Target, a DNA-binding protein from Bifidobacterium: MATDMLPKYVRDISDRLDVLADTVRDVFDTIYVNEEEAMRFLGVGRDFFRRYYKPFCGLKQGNTMTYRKSELLARRERLRSELGGSRAVDSE

Starting binder, a nanobody: EVQLQASGGGLVQAGGSLRLSCAASRSIFNVKYNGWYRQAPGKQRELVASITRYGNTYYPDSVKGRFAISRDNAENTVYLQMNSLKPEDTAVYYCNTYKGGSRSFWGQGTQVTVSS

Folding the sequences together gives this model.
Amino acid sequence: MATDMLPKYVRDISDRLDVLADTVRDVFDTIYVNEEEAMRFLGVGRDFFRRYYKPFCGLKQGNTMTYRKSELLARRERLRSELGGSRAVDSE
Amino acid sequence: EVQLQASGGGLVQAGGSLRLSCAASRSIFNVKYNGWYRQAPGKQRELVASITRYGNTYYPDSVKGRFAISRDNAENTVYLQMNSLKPEDTAVYYCNTYKGGSRSFWGQGTQVTVSS
């Protein structure tokens, strides 16, 4: 009974710590005000950004999308893992 | 470890609608993004919808206006509403949840077949 609940407590605590870490990171993060600034930071072309980054990152504010630096970097790391398994995709 | 169960596929006539569901075994409240992908025979897997942790959605032009992704945090479920279906939409559809780092999880596919 109690022993069966211990892994759940650990997972619940871990989930809550993830939320807290994300919140702290968001407060100190750099925000790029449009996709062109995000593209410049990443060093990628528009088609590559719209195919591989835009579907997974960004916060819509009115008619524009803004991008957090930490989320762009996390996506870049994830993308390298996805493409490294089959070959890196040329950016253009 | 998040287990994803995709369901709701089937055979439908062109012009019809289907709603796919992707039930998660763990909370999806703070995932980074969710996605729906499809793969037709002889083609590469392609993204057809995504939703970020902020609720922003993306669709490629091939499905924009016809497909809608949504999620229900209380039920830990991600949905794909597919309207005005075309034979070209025939594929196996896969759901994906990304929680950050190396934590990426995929559901088993559900077949969608659209007859003319």

The site is mostly helical. It includes the target's acidic Asp15, Asp18, Asp22 and Asp26, a nonpolar patch around Pro55, Phe56 and Leu59, and a stretch from Glu71 to Arg78. Residues are numbered sequentially along each chain, without an antibody numbering scheme.

All structures here are modeled, and every outcome is a prediction drawn from them rather than a measurement. Each round makes swaps in the parent sequence, meaning the best binder so far.

Q: In CDR3, binder Tyr98 rests against target Arg78. How does Y98W fare against the parent sequence?

A: About equally, by prediction, so it is not kept. The larger ring also reaches target Ala74 and Glu77, but the binder shifts, losing contacts with target Asp22 and Phe56 while making others. Gains and losses may cancel.

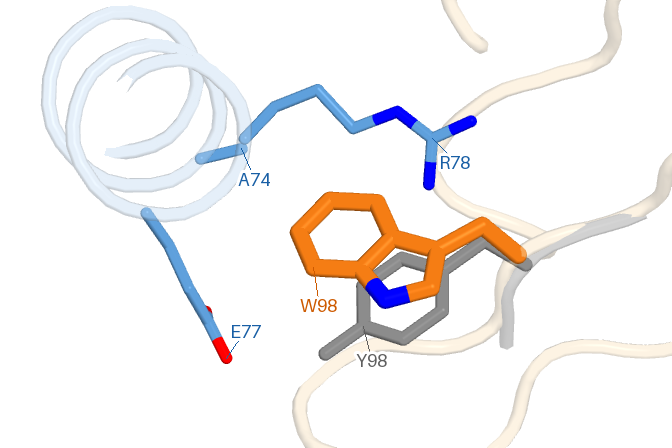
Y98W by target Ala74, Glu77 and Arg78, with the old side chain overlaid in gray, the new one orange and target residues blue. Only one of the repeated predictions is pictured each time, with dashes for its possible hydrogen bonds; some don't hold up in repeat predictions, and the text doesn't count them.

Q: In CDR2, binder Tyr54 touches target Leu59 and hydrogen-bonds to Arg68 and Glu71, while binder Thr57 has no steady partner. Does Y54L+T57L+Y98W reduce predicted affinity?

A: No, it raises it, and all three swaps carry forward. Leu54 lies against target Leu59 and Glu71 without the hydrogen bonds, Leu57 grazes Pro55, and Trp98 spans Ala74, Glu77 and Arg78. Since Y98W alone was neutral, the gain probably involves at least one leucine.

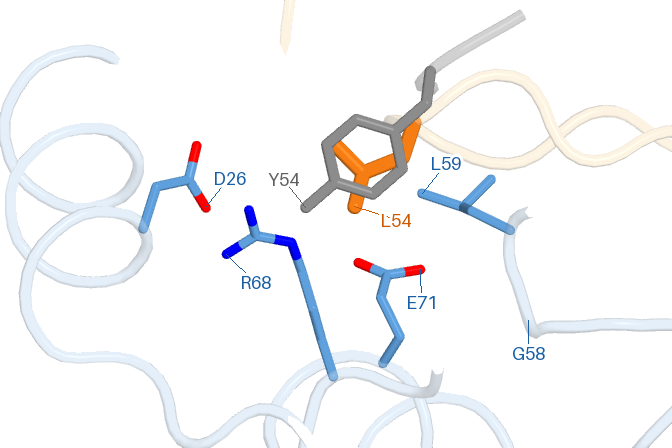
Y54L near target Leu59, Arg68 and Glu71.

Q: Binder Tyr58 lies against target Pro55 and Phe56. Does Y58S leave predicted binding unchanged?

A: No, it falls sharply, and no reliable complex emerges. Serine is probably too small and polar to cover this nonpolar patch.

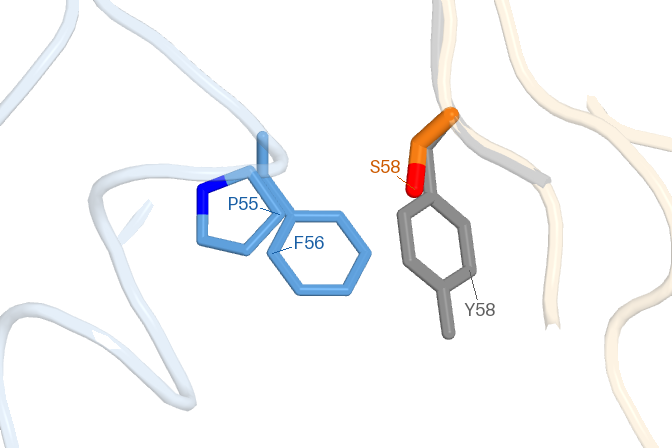
Y58S laid onto the parent complex, by target Pro55 and Phe56.

Q: Binder Lys99 forms a salt bridge with target Asp18, and binder Ser104 skims target Arg78. Does K99L+S104R compromise binding?

A: Yes, predicted binding drops, and the placement is uncertain. Leucine cannot form the salt bridge, and the new arginine would face another positive charge. Either could be responsible.

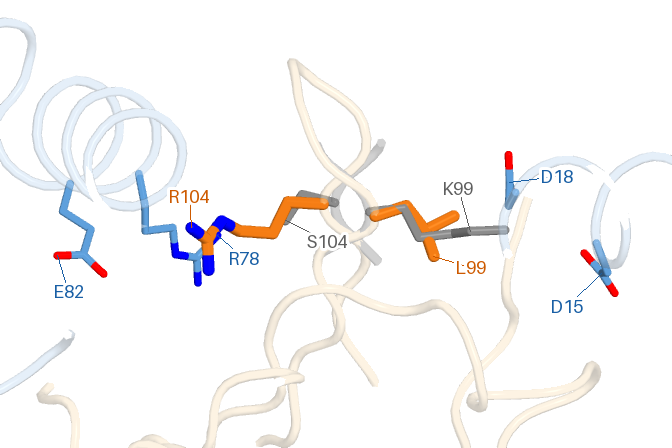
K99L+S104R laid onto the parent complex, near target Asp15, Asp18, Arg78 and Glu82.

Q: The backbone of binder Gly101 hydrogen-bonds to target Glu77. Is G101Y likely to hurt the interaction?

A: Yes, the predicted loss is large, with no dependable model of the complex. The CDR3 loop may benefit from glycine's backbone freedom.

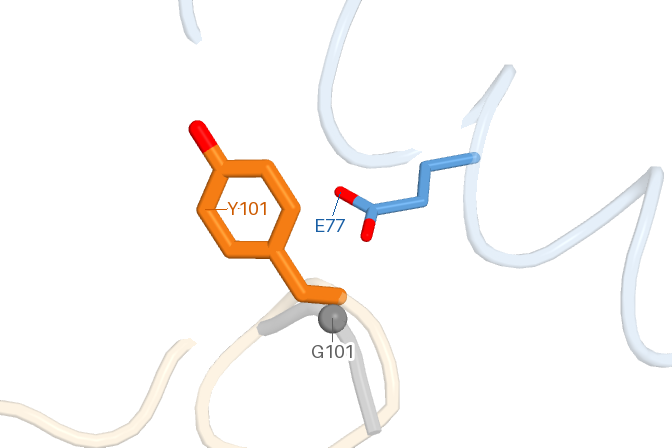
G101Y laid onto the parent complex, beside target Glu77.

Q: At the same glycine, is it true that G101F would leave binding unaffected?

A: No, predicted binding drops, though less than with tyrosine. The placement is again uncertain, so contacts cannot explain the difference between the rings.

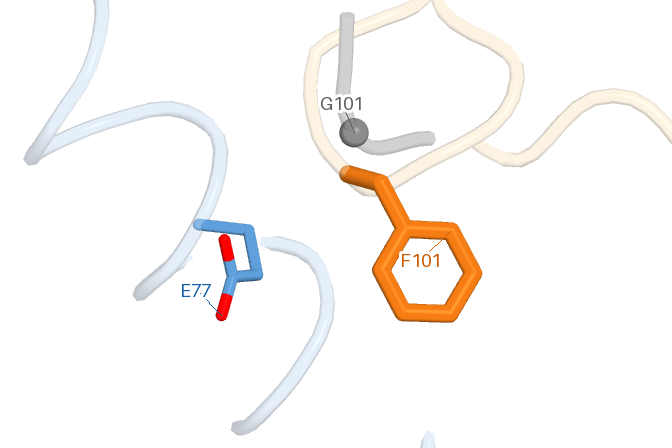
G101F beside target Glu77.

Q: Binder Arg53 touches target Asp22 and forms a salt bridge with Asp26. How does R53N compare with the parent sequence?

A: It is predicted to fare far worse, and finds no convincing fit. A short, neutral side chain presumably cannot serve this acidic cluster.

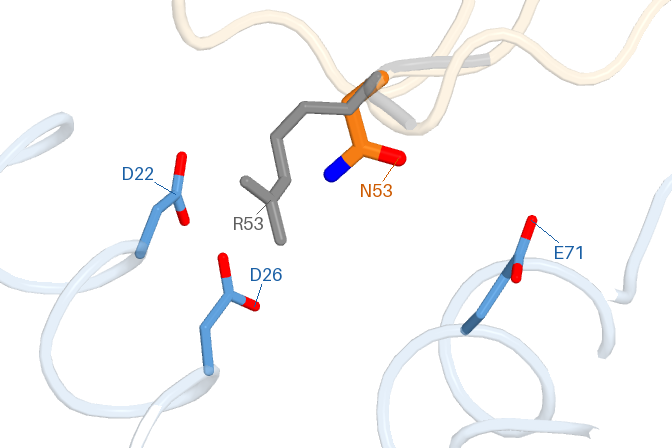
R53N near target Asp22, Asp26 and Glu71.

Q: Does R53K, at that same arginine, reduce affinity?

A: Yes, predicted affinity falls, less steeply than with asparagine, and the arrangement remains doubtful. Charge seems to help, but arginine's reach and broad hydrogen-bonding tip probably matter too.

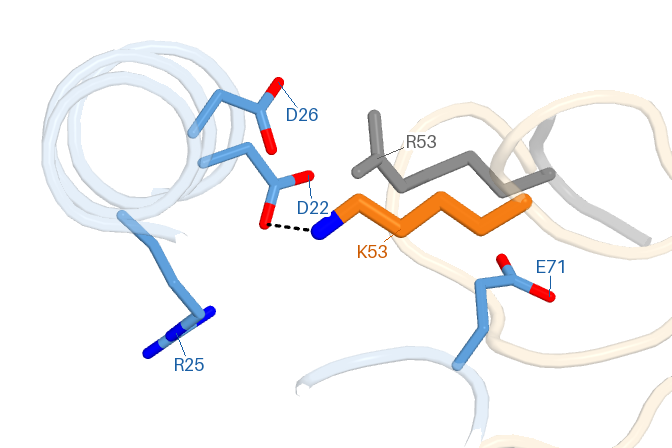
R53K near target Asp22, Arg25, Asp26 and Glu71.

Q: Binder Leu54 contacts target Leu59 and Glu71, and binder Trp98 covers target Ala74, Glu77 and Arg78. Does L54N+W98Y leave binding unchanged?

A: No, predicted binding plunges, with no trustworthy placement. Both swaps reduce nonpolar surface, but the earlier tie between tyrosine and tryptophan at 98 casts more suspicion on Asn54.

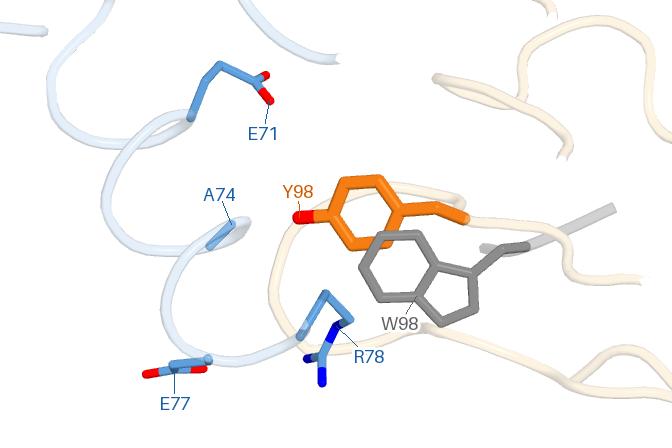
W98Y near target Ala74, Glu77 and Arg78.

Q: In CDR1, binder Asn30 leans on target Val19. Does N30S compromise binding?

A: No, it is a predicted improvement and joins the parent sequence. Ser30 sits against target Asp18 and hydrogen-bonds to Asp22, while binder Ser27 gains contact with target Asp15. The smaller side chain probably lets the loop settle against the acidic helix.

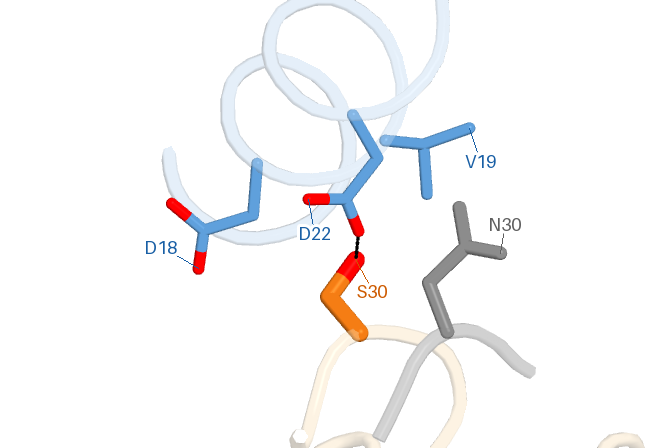
N30S by target Asp18, Val19 and Asp22.

Q: Binder Tyr33, Leu54 and Tyr58 touch target Arg78, Glu71 and the Pro55–Phe56 pair, respectively. Is Y33Q+L54V+Y58M likely to hurt?

A: Yes, severely in the prediction, which gives no reliable complex. Losing two rings and shortening the leucine may remove too much packing, though no single swap can be blamed.

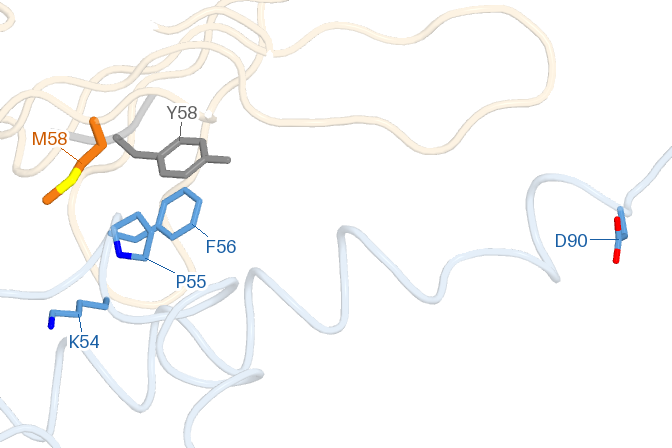
Y58M near target Pro55 and Phe56.

Q: Binder Leu54 rests on target Glu71. Is it true that L54Y would leave binding unaffected?

A: No, predicted binding drops. Tyr54 hydrogen-bonds to target Asp26 and touches Arg68 and Glu71, but binder Asn56 loses target Phe56, and binder Lys32 approaches the like charge of target Arg25. The ring's new contacts may come at the expense of the fit elsewhere.

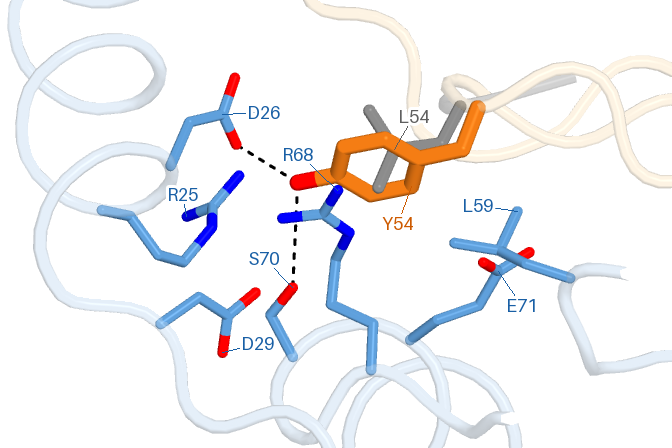
L54Y near target Asp26, Arg68 and Glu71.

Q: Binder Phe29 contacts target Val19, while binder Leu54 and Gly101 meet target Glu71 and Glu77. How does F29L+L54Y+G101Y fare?

A: Worse, by prediction. Leu29 only brushes target Val19, and Tyr54 hydrogen-bonds to Asp26 and Ser70. Tyr101 keeps the backbone bond to Glu77 and lies against it, so a ring can fit there. Both tyrosine swaps lost ground alone, leaving the effect of F29L unclear.

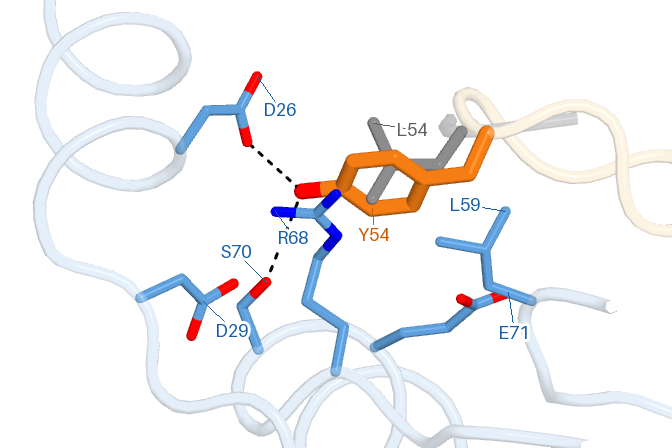
L54Y near target Asp26, Arg68, Ser70 and Glu71.

Q: Binder Asn56 touches target Phe56 and Cys57 and hydrogen-bonds to the Gly58 backbone, between binder Leu54 on target Glu71 and binder Tyr58 on target Pro55 and Phe56. Does L54P+N56D+Y58I reduce affinity?

A: Yes, predicted affinity falls greatly, and the placement is unreliable. A constrained backbone, a charge beside nonpolar residues and a lost ring could each contribute.

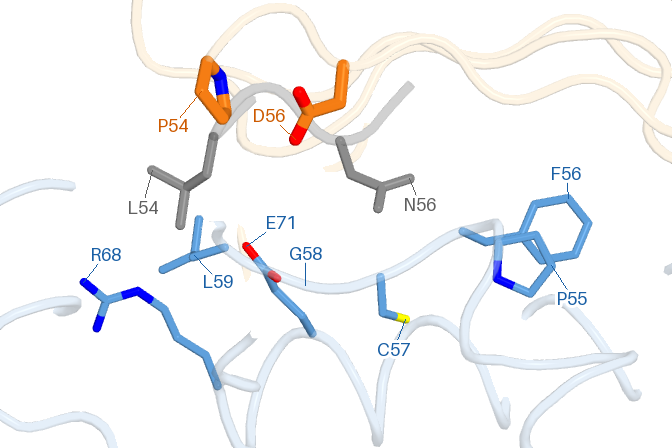
L54P+N56D near target Phe56, Cys57, Gly58 and Glu71.

Q: With binder Leu54, Asn56 and Trp98 holding the contacts already described, does L54N+N56R+W98D leave binding unchanged?

A: No, predicted binding collapses, without a credible complex. Polar or charged groups at three packing positions probably suit these surfaces poorly, but their effects cannot be separated.

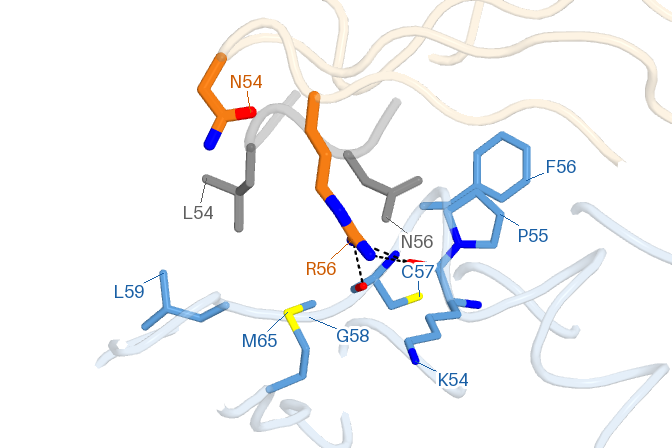
L54N+N56R near target Phe56, Cys57, Gly58 and Leu59.

Q: Binder Ser104 makes only glancing contact with target Arg78. Does S104D compromise binding?

A: No, predicted binding improves, and the swap is kept. Asp104 forms a salt bridge with target Arg78, the likely source of the gain. This also fits the earlier loss when arginine was among the swaps here.

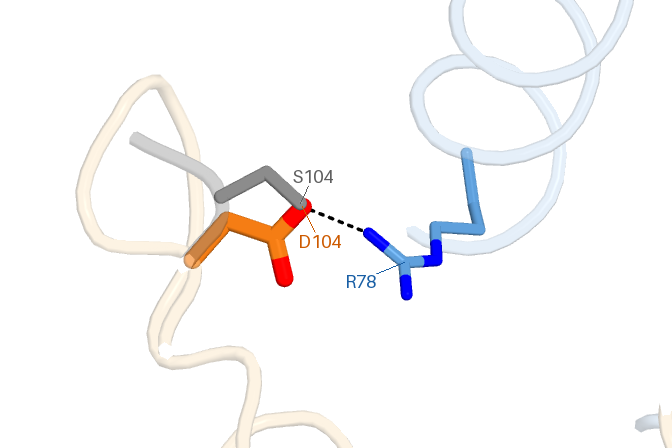
S104D beside target Arg78.

Q: Binder Thr52 grazes target Phe56 and Glu71, while binder Asn56 touches target Cys57 and hydrogen-bonds to the Gly58 backbone. Is T52S+N56P likely to hurt?

A: No, it is predicted to help, and both carry forward. Ser52 hydrogen-bonds to the backbone of target Phe56, and Pro56 nestles against Phe56, Cys57 and Leu59. Binder Tyr33 gains target Phe56 and Arg75, and binder Arg53 gains a salt bridge to target Glu71. CDR2 may seat more snugly, though neither swap is tested alone.

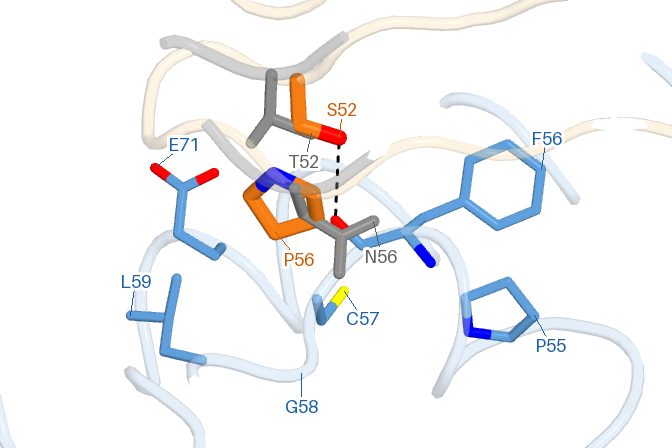
T52S+N56P near target Phe56, Cys57, Leu59 and Glu71.

Q: Binder Arg26 forms a salt bridge with target Asp15 but lies against the like-charged Arg11. Is it true that R26E would leave binding unaffected?

A: No, predicted binding drops, so the parent sequence stands. Glu26 still touches target Arg11, but the Asp15 bridge disappears, as does the one from binder Lys99 to target Asp18. Those pairs apparently outweigh relief from the repulsion.

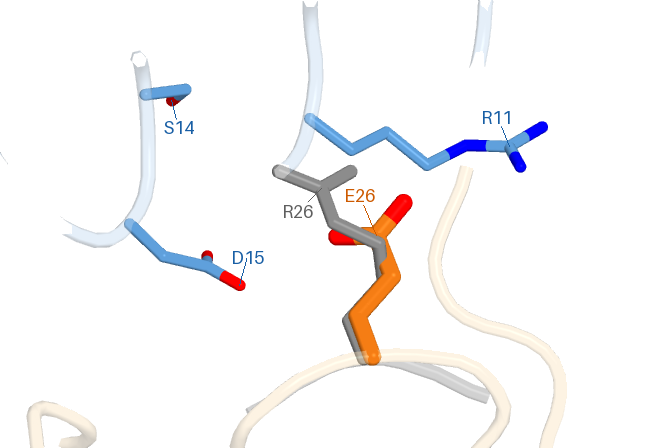
R26E near target Arg11, Ser14 and Asp15.

The best design carries N30S+T52S+Y54L+N56P+T57L+Y98W+S104D and is predicted to bind far better than the start, with a confidently modeled interface.

Its sequence: EVQLQASGGGLVQAGGSLRLSCAASRSIFSVKYNGWYRQAPGKQRELVASISRLGPLYYPDSVKGRFAISRDNAENTVYLQMNSLKPEDTAVYYCNTWKGGSRDFWGQGTQVTVSS

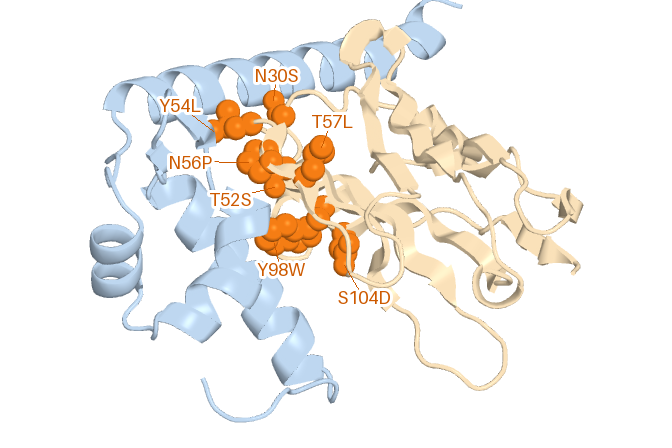
The final complex, with the target pale blue, the binder pale orange and the changed side chains as orange spheres.

Along the target's acidic helix, the predictions favor arginine at binder positions 26 and 53 and a small hydrogen-bonding serine at 30. Lys99 pairs with target Asp18, though it is never swapped alone. Around target Pro55, Phe56 and Leu59, they favor a ring at binder 58, leucine at 54, and serine at 52 together with proline at 56. Near target Glu77 and Arg78, they favor aspartate at binder 104, glycine at 101 and an aromatic residue at 98.

They argue against replacing Arg53 even with lysine, making position 26 acidic, shrinking Tyr58 to serine, or putting rings at 54 or 101, where added contacts do not bring better predicted binding.